# Mutating an antibody Fv against glucose-inhibited division protein B

The target is glucose-inhibited division protein B from Thioalkalivibrio.

Target sequence: MQAERIRHAGPALAGALLGLVLMACGGETTAPVTLDQLSSSAAEFDGEMVEVTGRVQSFDDPRHYWIEDHPRNRVAISPDAAVADRVGEEVRLVGRFSYDPESGRSLEVNAEATAAANASH

Starting Fv, with VH and VL each numbered sequentially: VH: QVQLVQSGAEVKKPGASVKVSCKAFGYTFTSYFIHWVRQAPGQGLEWVGWIRPNNGETNYAQKFQGRVTMTRDTSISTAYMELSRLRSDDTAVYYCAREEPFSTNFDIWGQGTMVTVSS VL: DIQMTQSPSSVSASVGDRVTIACRASESIGDALNWYQQRPGKAPQLLIYAASSLQSGVPSRFSGSGSGTDFTLTINSLQPEDFATYYCQQWKSDPDTFGGGTKLEIK

Folding the sequences together gives this model.
Amino acid sequence: MQAERIRHAGPALAGALLGLVLMACGGETTAPVTLDQLSSSAAEFDGEMVEVTGRVQSFDDPRHYWIEDHPRNRVAISPDAAVADRVGEEVRLVGRFSYDPESGRSLEVNAEATAAANASH
Amino acid sequence: QVQLVQSGAEVKKPGASVKVSCKAFGYTFTSYFIHWVRQAPGQGLEWVGWIRPNNGETNYAQKFQGRVTMTRDTSISTAYMELSRLRSDDTAVYYCAREEPFSTNFDIWGQGTMVTVSS
Amino acid sequence: DIQMTQSPSSVSASVGDRVTIACRASESIGDALNWYQQRPGKAPQLLIYAASSLQSGVPSRFSGSGSGTDFTLTINSLQPEDFATYYCQQWKSDPDTFGGGTKLEIK
Repeated sequence: MQAERIRHAGPALAGALLGLVLMACGGETTAPVTLDQLSSSAAEFDGEMVEVTGRVQSFDDPRHYWIEDHPRNRVAISPDAAVADRVGEEVRLVGRFSYDPESGRSLEVNAEATAAANASH
Repeated sequence: QVQLVQSGAEVKKPGASVKVSCKAFGYTFTSYFIHWVRQAPGQGLEWVGWIRPNNGETNYAQKFQGRVTMTRDTSISTAYMELSRLRSDDTAVYYCAREEPFSTNFDIWGQGTMVTVSS
Repeated sequence: DIQMTQSPSSVSASVGDRVTIACRASESIGDALNWYQQRPGKAPQLLIYAASSLQSGVPSRFSGSGSGTDFTLTINSLQPEDFATYYCQQWKSDPDTFGGGTKLEIK
């Protein structure tokens, strides 16, 4: 007969402890990539966290933003707030890359990871 | 309904210039690139360059650098290509085409403008 | 510049035939390859983008395949209106380059 019991552990009171930061073990790493790699090998990076640099550009109707290099490797950026005040500037971004042939290449920017990457350059 | 309409055929002498227009209808002109592509009689397609209508930035094939100028007038949704110092081997049909920036293809083309350069 | 080599330069076929056109890039372009149809006296029209994605409004008898350097356009069950010239185009890097074209003639 099934008899598993969670035995009551005695009240163990730990004193005040400096907060333990448990890092989520996702196994994900972020590697620097070029816009050329995201253009040439999009399927390899689909769904992955990447760090990429490019110049911010935009069109207004509908309003949207992307980063590009010369001549025209392009990756759309979301959310708009990640780059809206940086049009014309070269930026380093970290985020999750996606590729779909109809809608193209996109990066969902992770603001914390981006800030960390730019602090360590 | 979405279309690009180009100016009419031109006959020019060597050394002259030509300016071809491309008017956009049925879409937001400043949200697409405009490319120019030419086709000499009986020949294939040759890329000339592009313009970003929203800010006027251009890029030209090296072969045309110094002879081609691409401009636009956003108030009338019109792009222009001017080719100077014409030679007989510039005789071609000149097309404008729009490029959607996300899928990177030429989904709408103008009807073409024949430019004939002859003595 | 990336060179695009297209073959054959022409082909004669009958209505109902299956036709295959090849395009080869001088270096890898991933899937940055489009196919266009040009009927006599008309502007090119987009058929296939991203090597294999069918443009809206294009009949399903057209299909594209390949990646890297070798690409194929296939027309299944050829129709009279398919009499045209076909061009591949790479957009991986400027300048855009086109294949030399394949003229499809209905015999």

All structures and binding outcomes described here are computed predictions, not measurements.

Design 1. In VH S31Y+F102L, the original serine touches target Phe59 and hydrogen-bonds to the Asp61 backbone, while the phenylalanine rests on target His64 and Ala76. The pair is computed to be strongly unfavorable, so the starting Fv remains the parent sequence, which changes only after a favorable result. No reliable pose emerges; crowding by tyrosine or lost aromatic packing could be responsible.

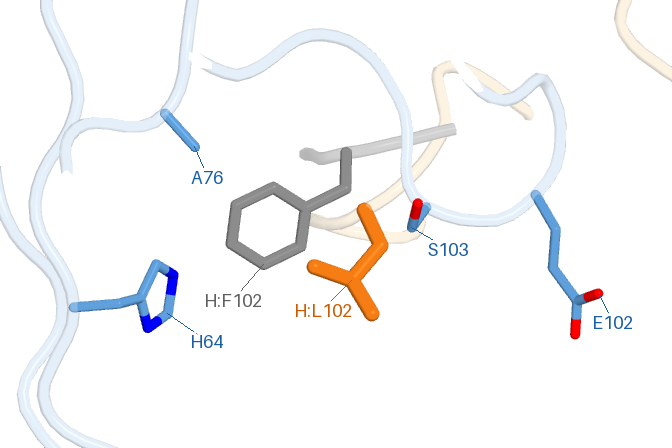
VH F102L is overlaid on the parent pose near target His64 and Ala76, with the old side chain gray, the new one orange and target residues blue. Throughout, dashed lines are the polar contacts of just the one model drawn; the description keeps to bonds found in a majority of the models.

Design 2. VH S31N+N54Y changes the same serine and an asparagine that touches target Phe59 and hydrogen-bonds to the Ser58 backbone. This is computed to be unfavorable. VH Asn31 keeps the serine's contacts, but VH Tyr54 only grazes target Ser58, and VH Phe33 leaves target Phe59. Looser packing around that ring may be the cost.

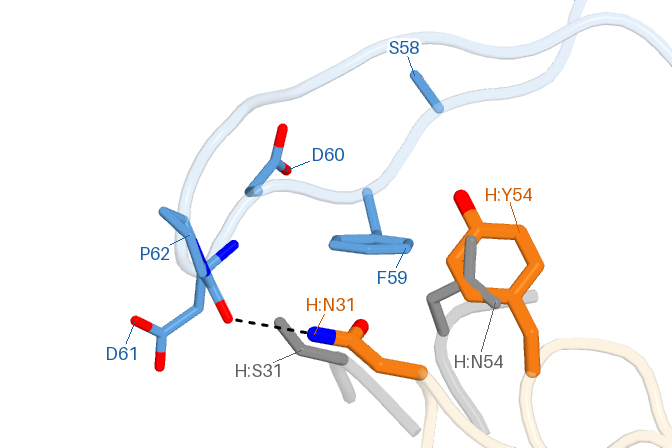
VH S31N+N54Y is shown beside target Ser58, Phe59 and Asp61.

Design 3. VH N54L + VL W91Y replaces that asparagine and a tryptophan that brushes target Ser39, Arg72 and Arg105. The computed result is unfavorable. Leucine finds no stable contact, tyrosine only skims target Arg72, and VH Ser31 loses its hydrogen bond. Leucine's side chain cannot replace the asparagine's polar link, which plausibly contributes.

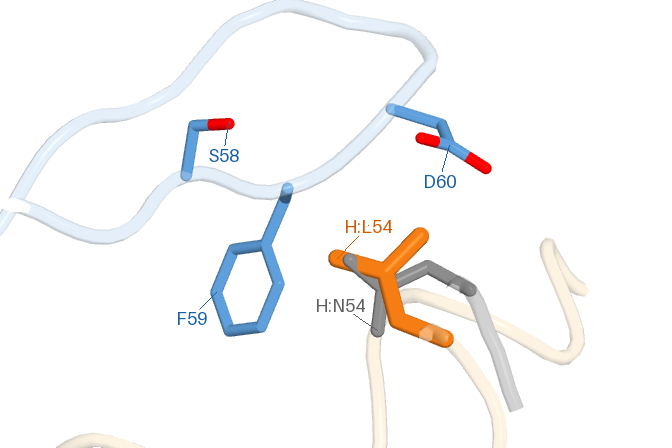
VH N54L appears with target Ser58, Phe59 and Asp60.

Design 4. In VH T28S + VL D31E, the threonine lies against target Asp61, while the aspartate hydrogen-bonds to target Tyr99 and forms a salt bridge with Arg105. These mutations are computed to be unfavorable. The first two contacts survive, but the salt bridge does not. The longer glutamate probably misplaces the charge, with nothing gained in return.

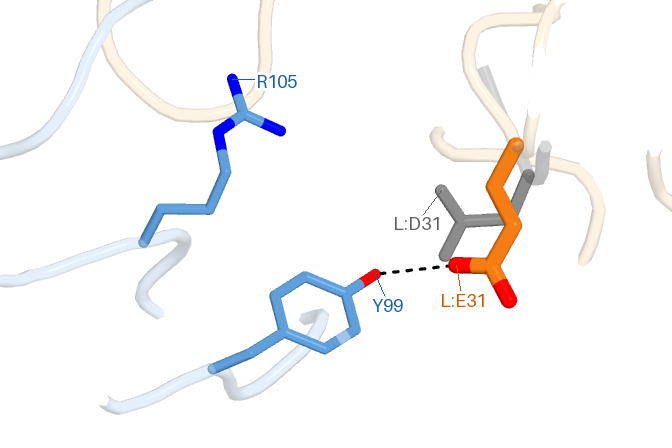
VL D31E is drawn with target Tyr99 and Arg105.

Design 5. VH N54D + VL S93K alters the asparagine beside target Ser58 and Phe59, and a serine that grazes target Pro71. The combination is computed to be unfavorable. Aspartate stays against target Phe59 but loses the backbone hydrogen bond, lysine finds no lasting partner, and VH Glu57 loses its salt bridge to target Arg55. VH Arg52 gains a hydrogen bond to target Gln57, apparently too little to compensate.

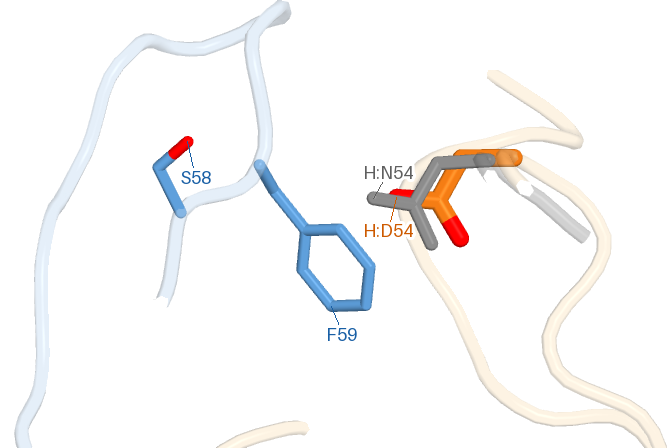
VH N54D is shown with target Ser58 and Phe59.

Design 6. VH F33Y+S103D changes a ring lying on target Phe59 and Arg74, and a serine at the edge of target Pro101 and Glu102. The computed effect is strongly unfavorable. Without a trustworthy pose, reasons are tentative: the added hydroxyl may not fit, or target Glu102 may repel the aspartate.

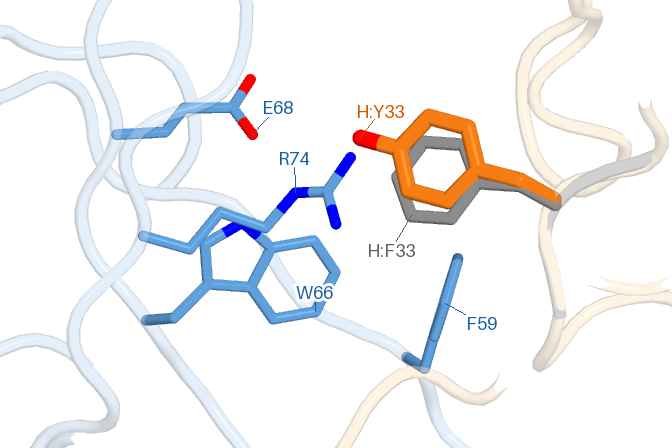
VH F33Y is overlaid on the parent pose among target Phe59, Trp66, Glu68 and Arg74.

Design 7. VH S31T+Y32E replaces the serine contacting target Phe59 and Asp61, and a tyrosine that just reaches Phe59. This design is computed to be unfavorable. The binder shifts, threonine keeps the packing without the hydrogen bond, and glutamate makes no stable contact. Losing that bond and the salt bridge to target Arg55 may outweigh new packing elsewhere.

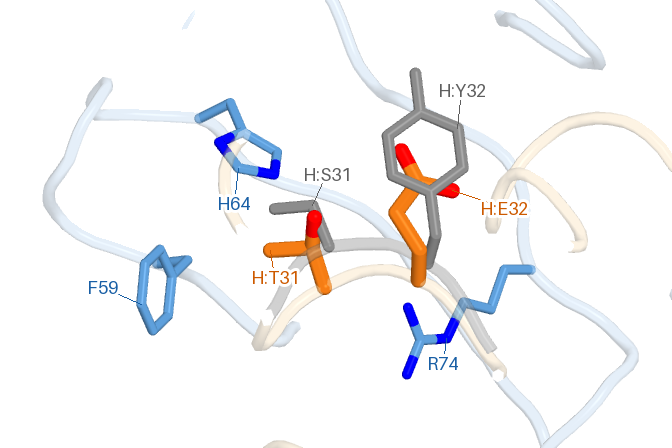
VH S31T+Y32E appears near target Phe59, His64 and Arg74, with the parent overlaid on the new pose.

Design 8. VH S103L + VL D31E+Y49M changes the serine near target Pro101 and Glu102, the aspartate bonded to target Tyr99 and Arg105, and a framework tyrosine resting on target Glu102. Together they are computed to be favorable, and all three enter the parent sequence. In a shifted pose, VH Leu103 lies against target Tyr99, Pro101, Glu102 and Gly104, while VH Phe102 adds target Arg74, Val75 and Gly104. VL Glu31 makes a backbone-to-backbone hydrogen bond with target Ser40, and VL Met49 makes only glancing contact. Broader nonpolar packing by CDR-H3, the third VH binding loop, is the likeliest gain, although no mutation is tested alone.

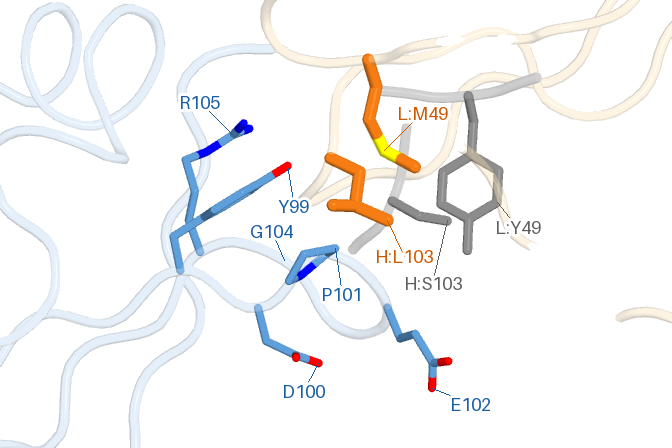
VH S103L + VL Y49M is shown with target Tyr99, Pro101, Glu102 and Gly104.

Design 9. In VH E99W + VL A32N, the glutamate forms a salt bridge with target Arg72 and the alanine touches target Ser40. The outcome is computed to be strongly unfavorable. The pose moves, and although asparagine hydrogen-bonds to target Ser39 and Arg105, tryptophan hardly reaches Arg72 and VH Phe102 loses packing. Trading a charge partner for a bulky ring probably hurts.

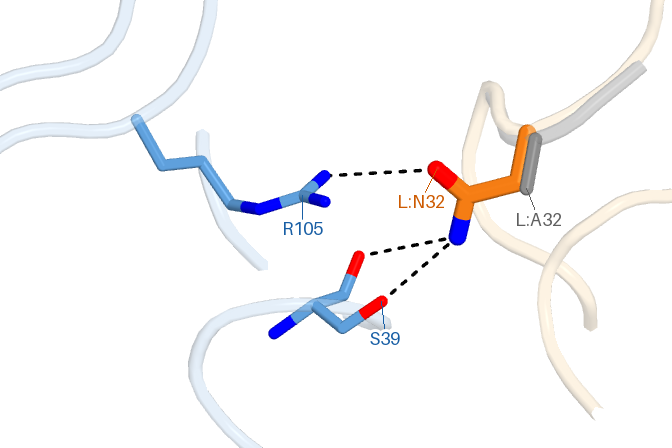
VL A32N is drawn with target Ser39 and Arg105, with the parent overlaid on the new pose.

Design 10. VL E31M+D96E replaces the glutamate whose backbone bonds to target Ser40 and an aspartate paired with target Arg72. It is computed to be unfavorable. Both interactions persist, and methionine adds packing against target Ser41, Ala42, Ala43 and Tyr99, while VH Leu103 loses that tyrosine. The contacts do not clearly explain the result.

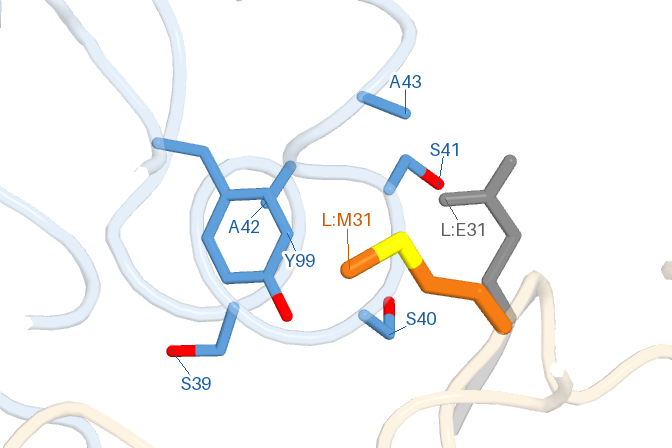
VL E31M appears beside target Ser39 through Ala43 and Tyr99.

Design 11. VL K92R+P95N changes a lysine paired with target Asp36 and a proline with no lasting target contact. The computed outcome is unfavorable. Arginine keeps the salt bridge and adds packing, and asparagine stays unengaged, but VL Asp94 loses its bridge to target Arg72. Removing the rigid proline may loosen the loop that positions this aspartate.

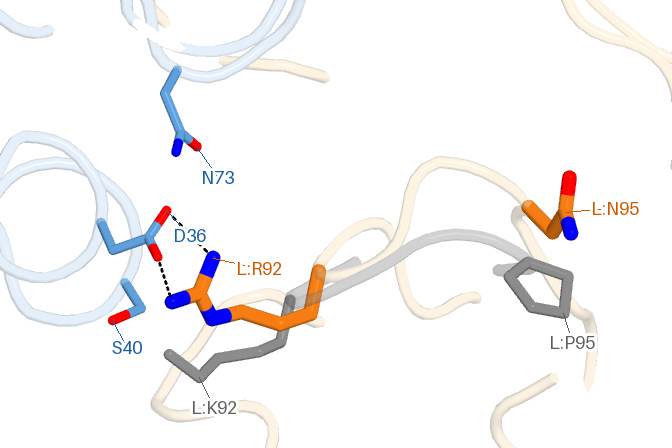
VL K92R+P95N is shown with target Asp36, Ser40 and Asn73.

Design 12. VH F33M + VL D96E alters the ring now resting on target Pro71, Arg72 and Arg74, and an aspartate paired with Arg72. This pair is computed to be strongly unfavorable, and yields no dependable pose. Since design 10 retains a pose with VL D96E, suspicion falls mainly on replacing a flat ring with flexible methionine.

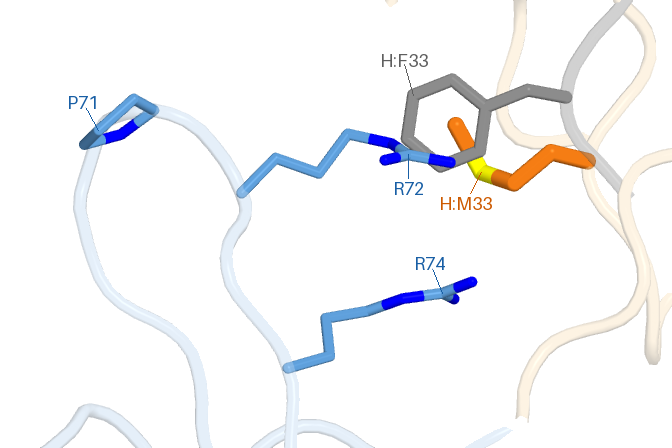
VH F33M is drawn with target Pro71, Arg72 and Arg74.

Design 13. In VH N54D+T104N, the original asparagine now only rests on target Phe59, and the threonine hydrogen-bonds to target Arg105. The mutations are computed to be favorable, and both join the parent sequence. Those contacts remain, and VH Asn104 adds a hydrogen bond to the target Arg72 backbone, plausibly helped by its amide's longer reach. VH Arg52 trades its salt bridge with target Glu68 for contacts with Gln57, Ser58 and Phe59. Unlike in design 5, VH N54D has no hydrogen bond to forfeit.

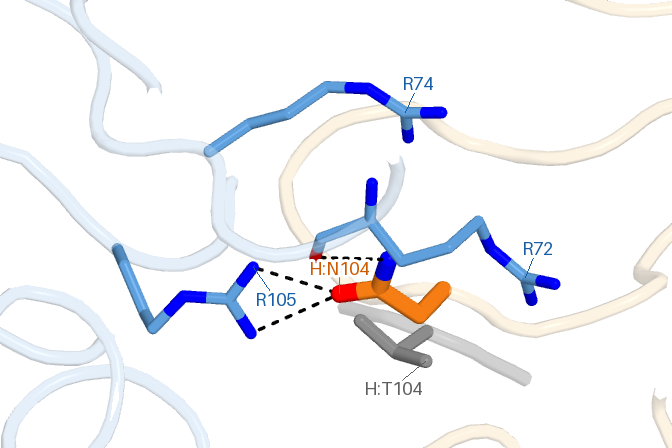
VH T104N appears with target Arg72, Arg74 and Arg105.

Design 14. VH Y32S+F33D + VL A32Y replaces a tyrosine grazing target Phe59, the ring on target Phe59 and Arg74, and an alanine grazing target Ser40. The set is computed to be strongly unfavorable. Serine is unengaged, aspartate pairs with target Arg74, and the new tyrosine contacts target Ser39 and Ser40. However, the pose shifts and VH Arg52 loses its recent contacts, suggesting that a salt bridge cannot substitute for the ring's shape.

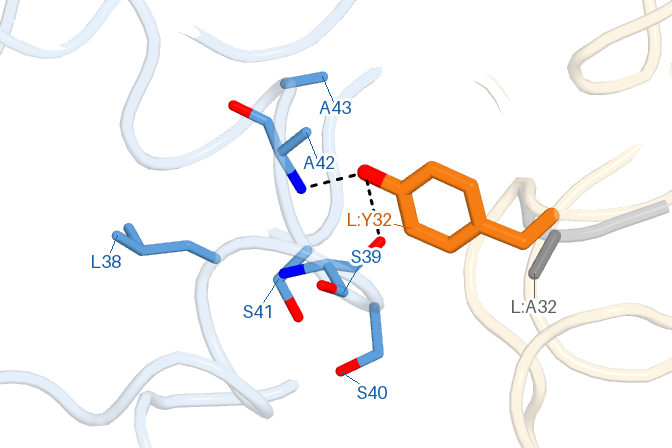
VL A32Y is shown near target Ser39 and Ser40, with the parent overlaid on the new pose.

Design 15. VL K92R+D96L changes residues that form salt bridges with target Asp36 and Arg72, respectively. The change is computed to be unfavorable. Arginine preserves its bridge, whereas leucine merely brushes target Arg72. The missing negative charge is the likely cost.

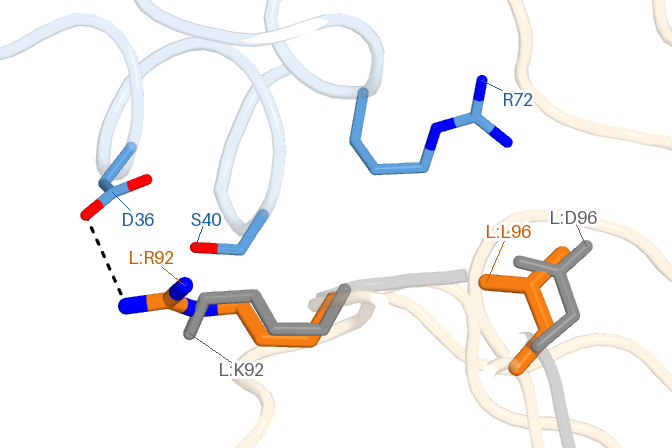
VL K92R+D96L is drawn with target Asp36, Ser40 and Arg72.

Design 16. VH E100S + VL K92R replaces a glutamate that skims target Glu102 and the lysine paired with target Asp36. This design is computed to be favorable and becomes the parent sequence. Serine makes no stable contact, while arginine keeps the bridge and also touches target Ser40. VH Phe33 moves from target Arg74 to Pro71 and Arg72. Relief of repulsion between the glutamates is plausible, especially as VL K92R also appears in unfavorable designs, but neither mutation is isolated.

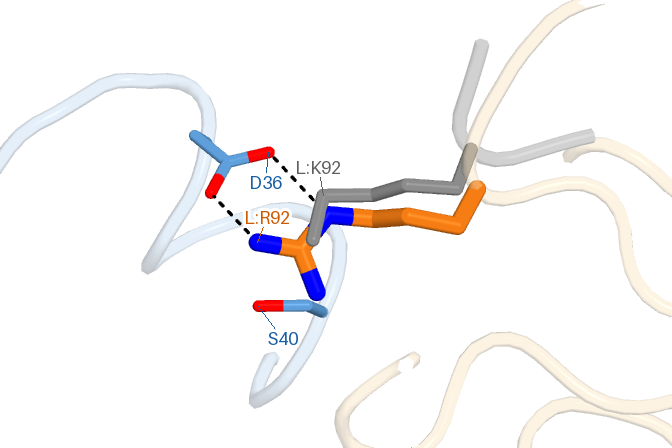
VL K92R appears beside target Asp36 and Ser40.

Design 16 is the best overall, and is computed to be far more favorable than the starting Fv. It carries VH N54D+E100S+S103L+T104N and VL D31E+Y49M+K92R.

Final sequence: VH: QVQLVQSGAEVKKPGASVKVSCKAFGYTFTSYFIHWVRQAPGQGLEWVGWIRPDNGETNYAQKFQGRVTMTRDTSISTAYMELSRLRSDDTAVYYCARESPFLNNFDIWGQGTMVTVSS VL: DIQMTQSPSSVSASVGDRVTIACRASESIGEALNWYQQRPGKAPQLLIMAASSLQSGVPSRFSGSGSGTDFTLTINSLQPEDFATYYCQQWRSDPDTFGGGTKLEIK

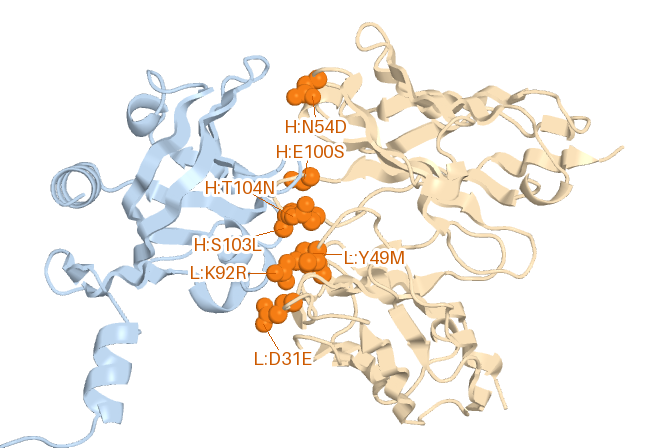
The whole final complex shows the target in pale blue, the binder in pale orange and side chains that differ from the start as orange spheres.

Against this target, the predictions favor a closely packed CDR-H3. VH Pro101 lies on target Arg72 and Arg74, aromatic VH Phe102 covers target Trp66 and Arg74 through Ala76, and nonpolar VH Leu103 meets target Tyr99 and Pro101 through Gly104. Beside them, the amide of VH Asn104 hydrogen-bonds to target Arg72 and Arg105.

They also favor surrounding target Arg72 with acids (VH Glu99, VL Asp94 and VL Asp96) and rings (VH Phe33 and VH Trp50). At the edges, a positive side chain at VL 92 suits target Asp36, and compact polar residues at VH 30 and 54 sit against target Phe59.

The predictions argue against replacing VH Phe33, VH Phe102 or VL Pro95, removing the acids around target Arg72, or placing acids near target Glu102, although each warning rests on combined mutations. Extra contacts at the rim are not expected to make up for disturbing this core.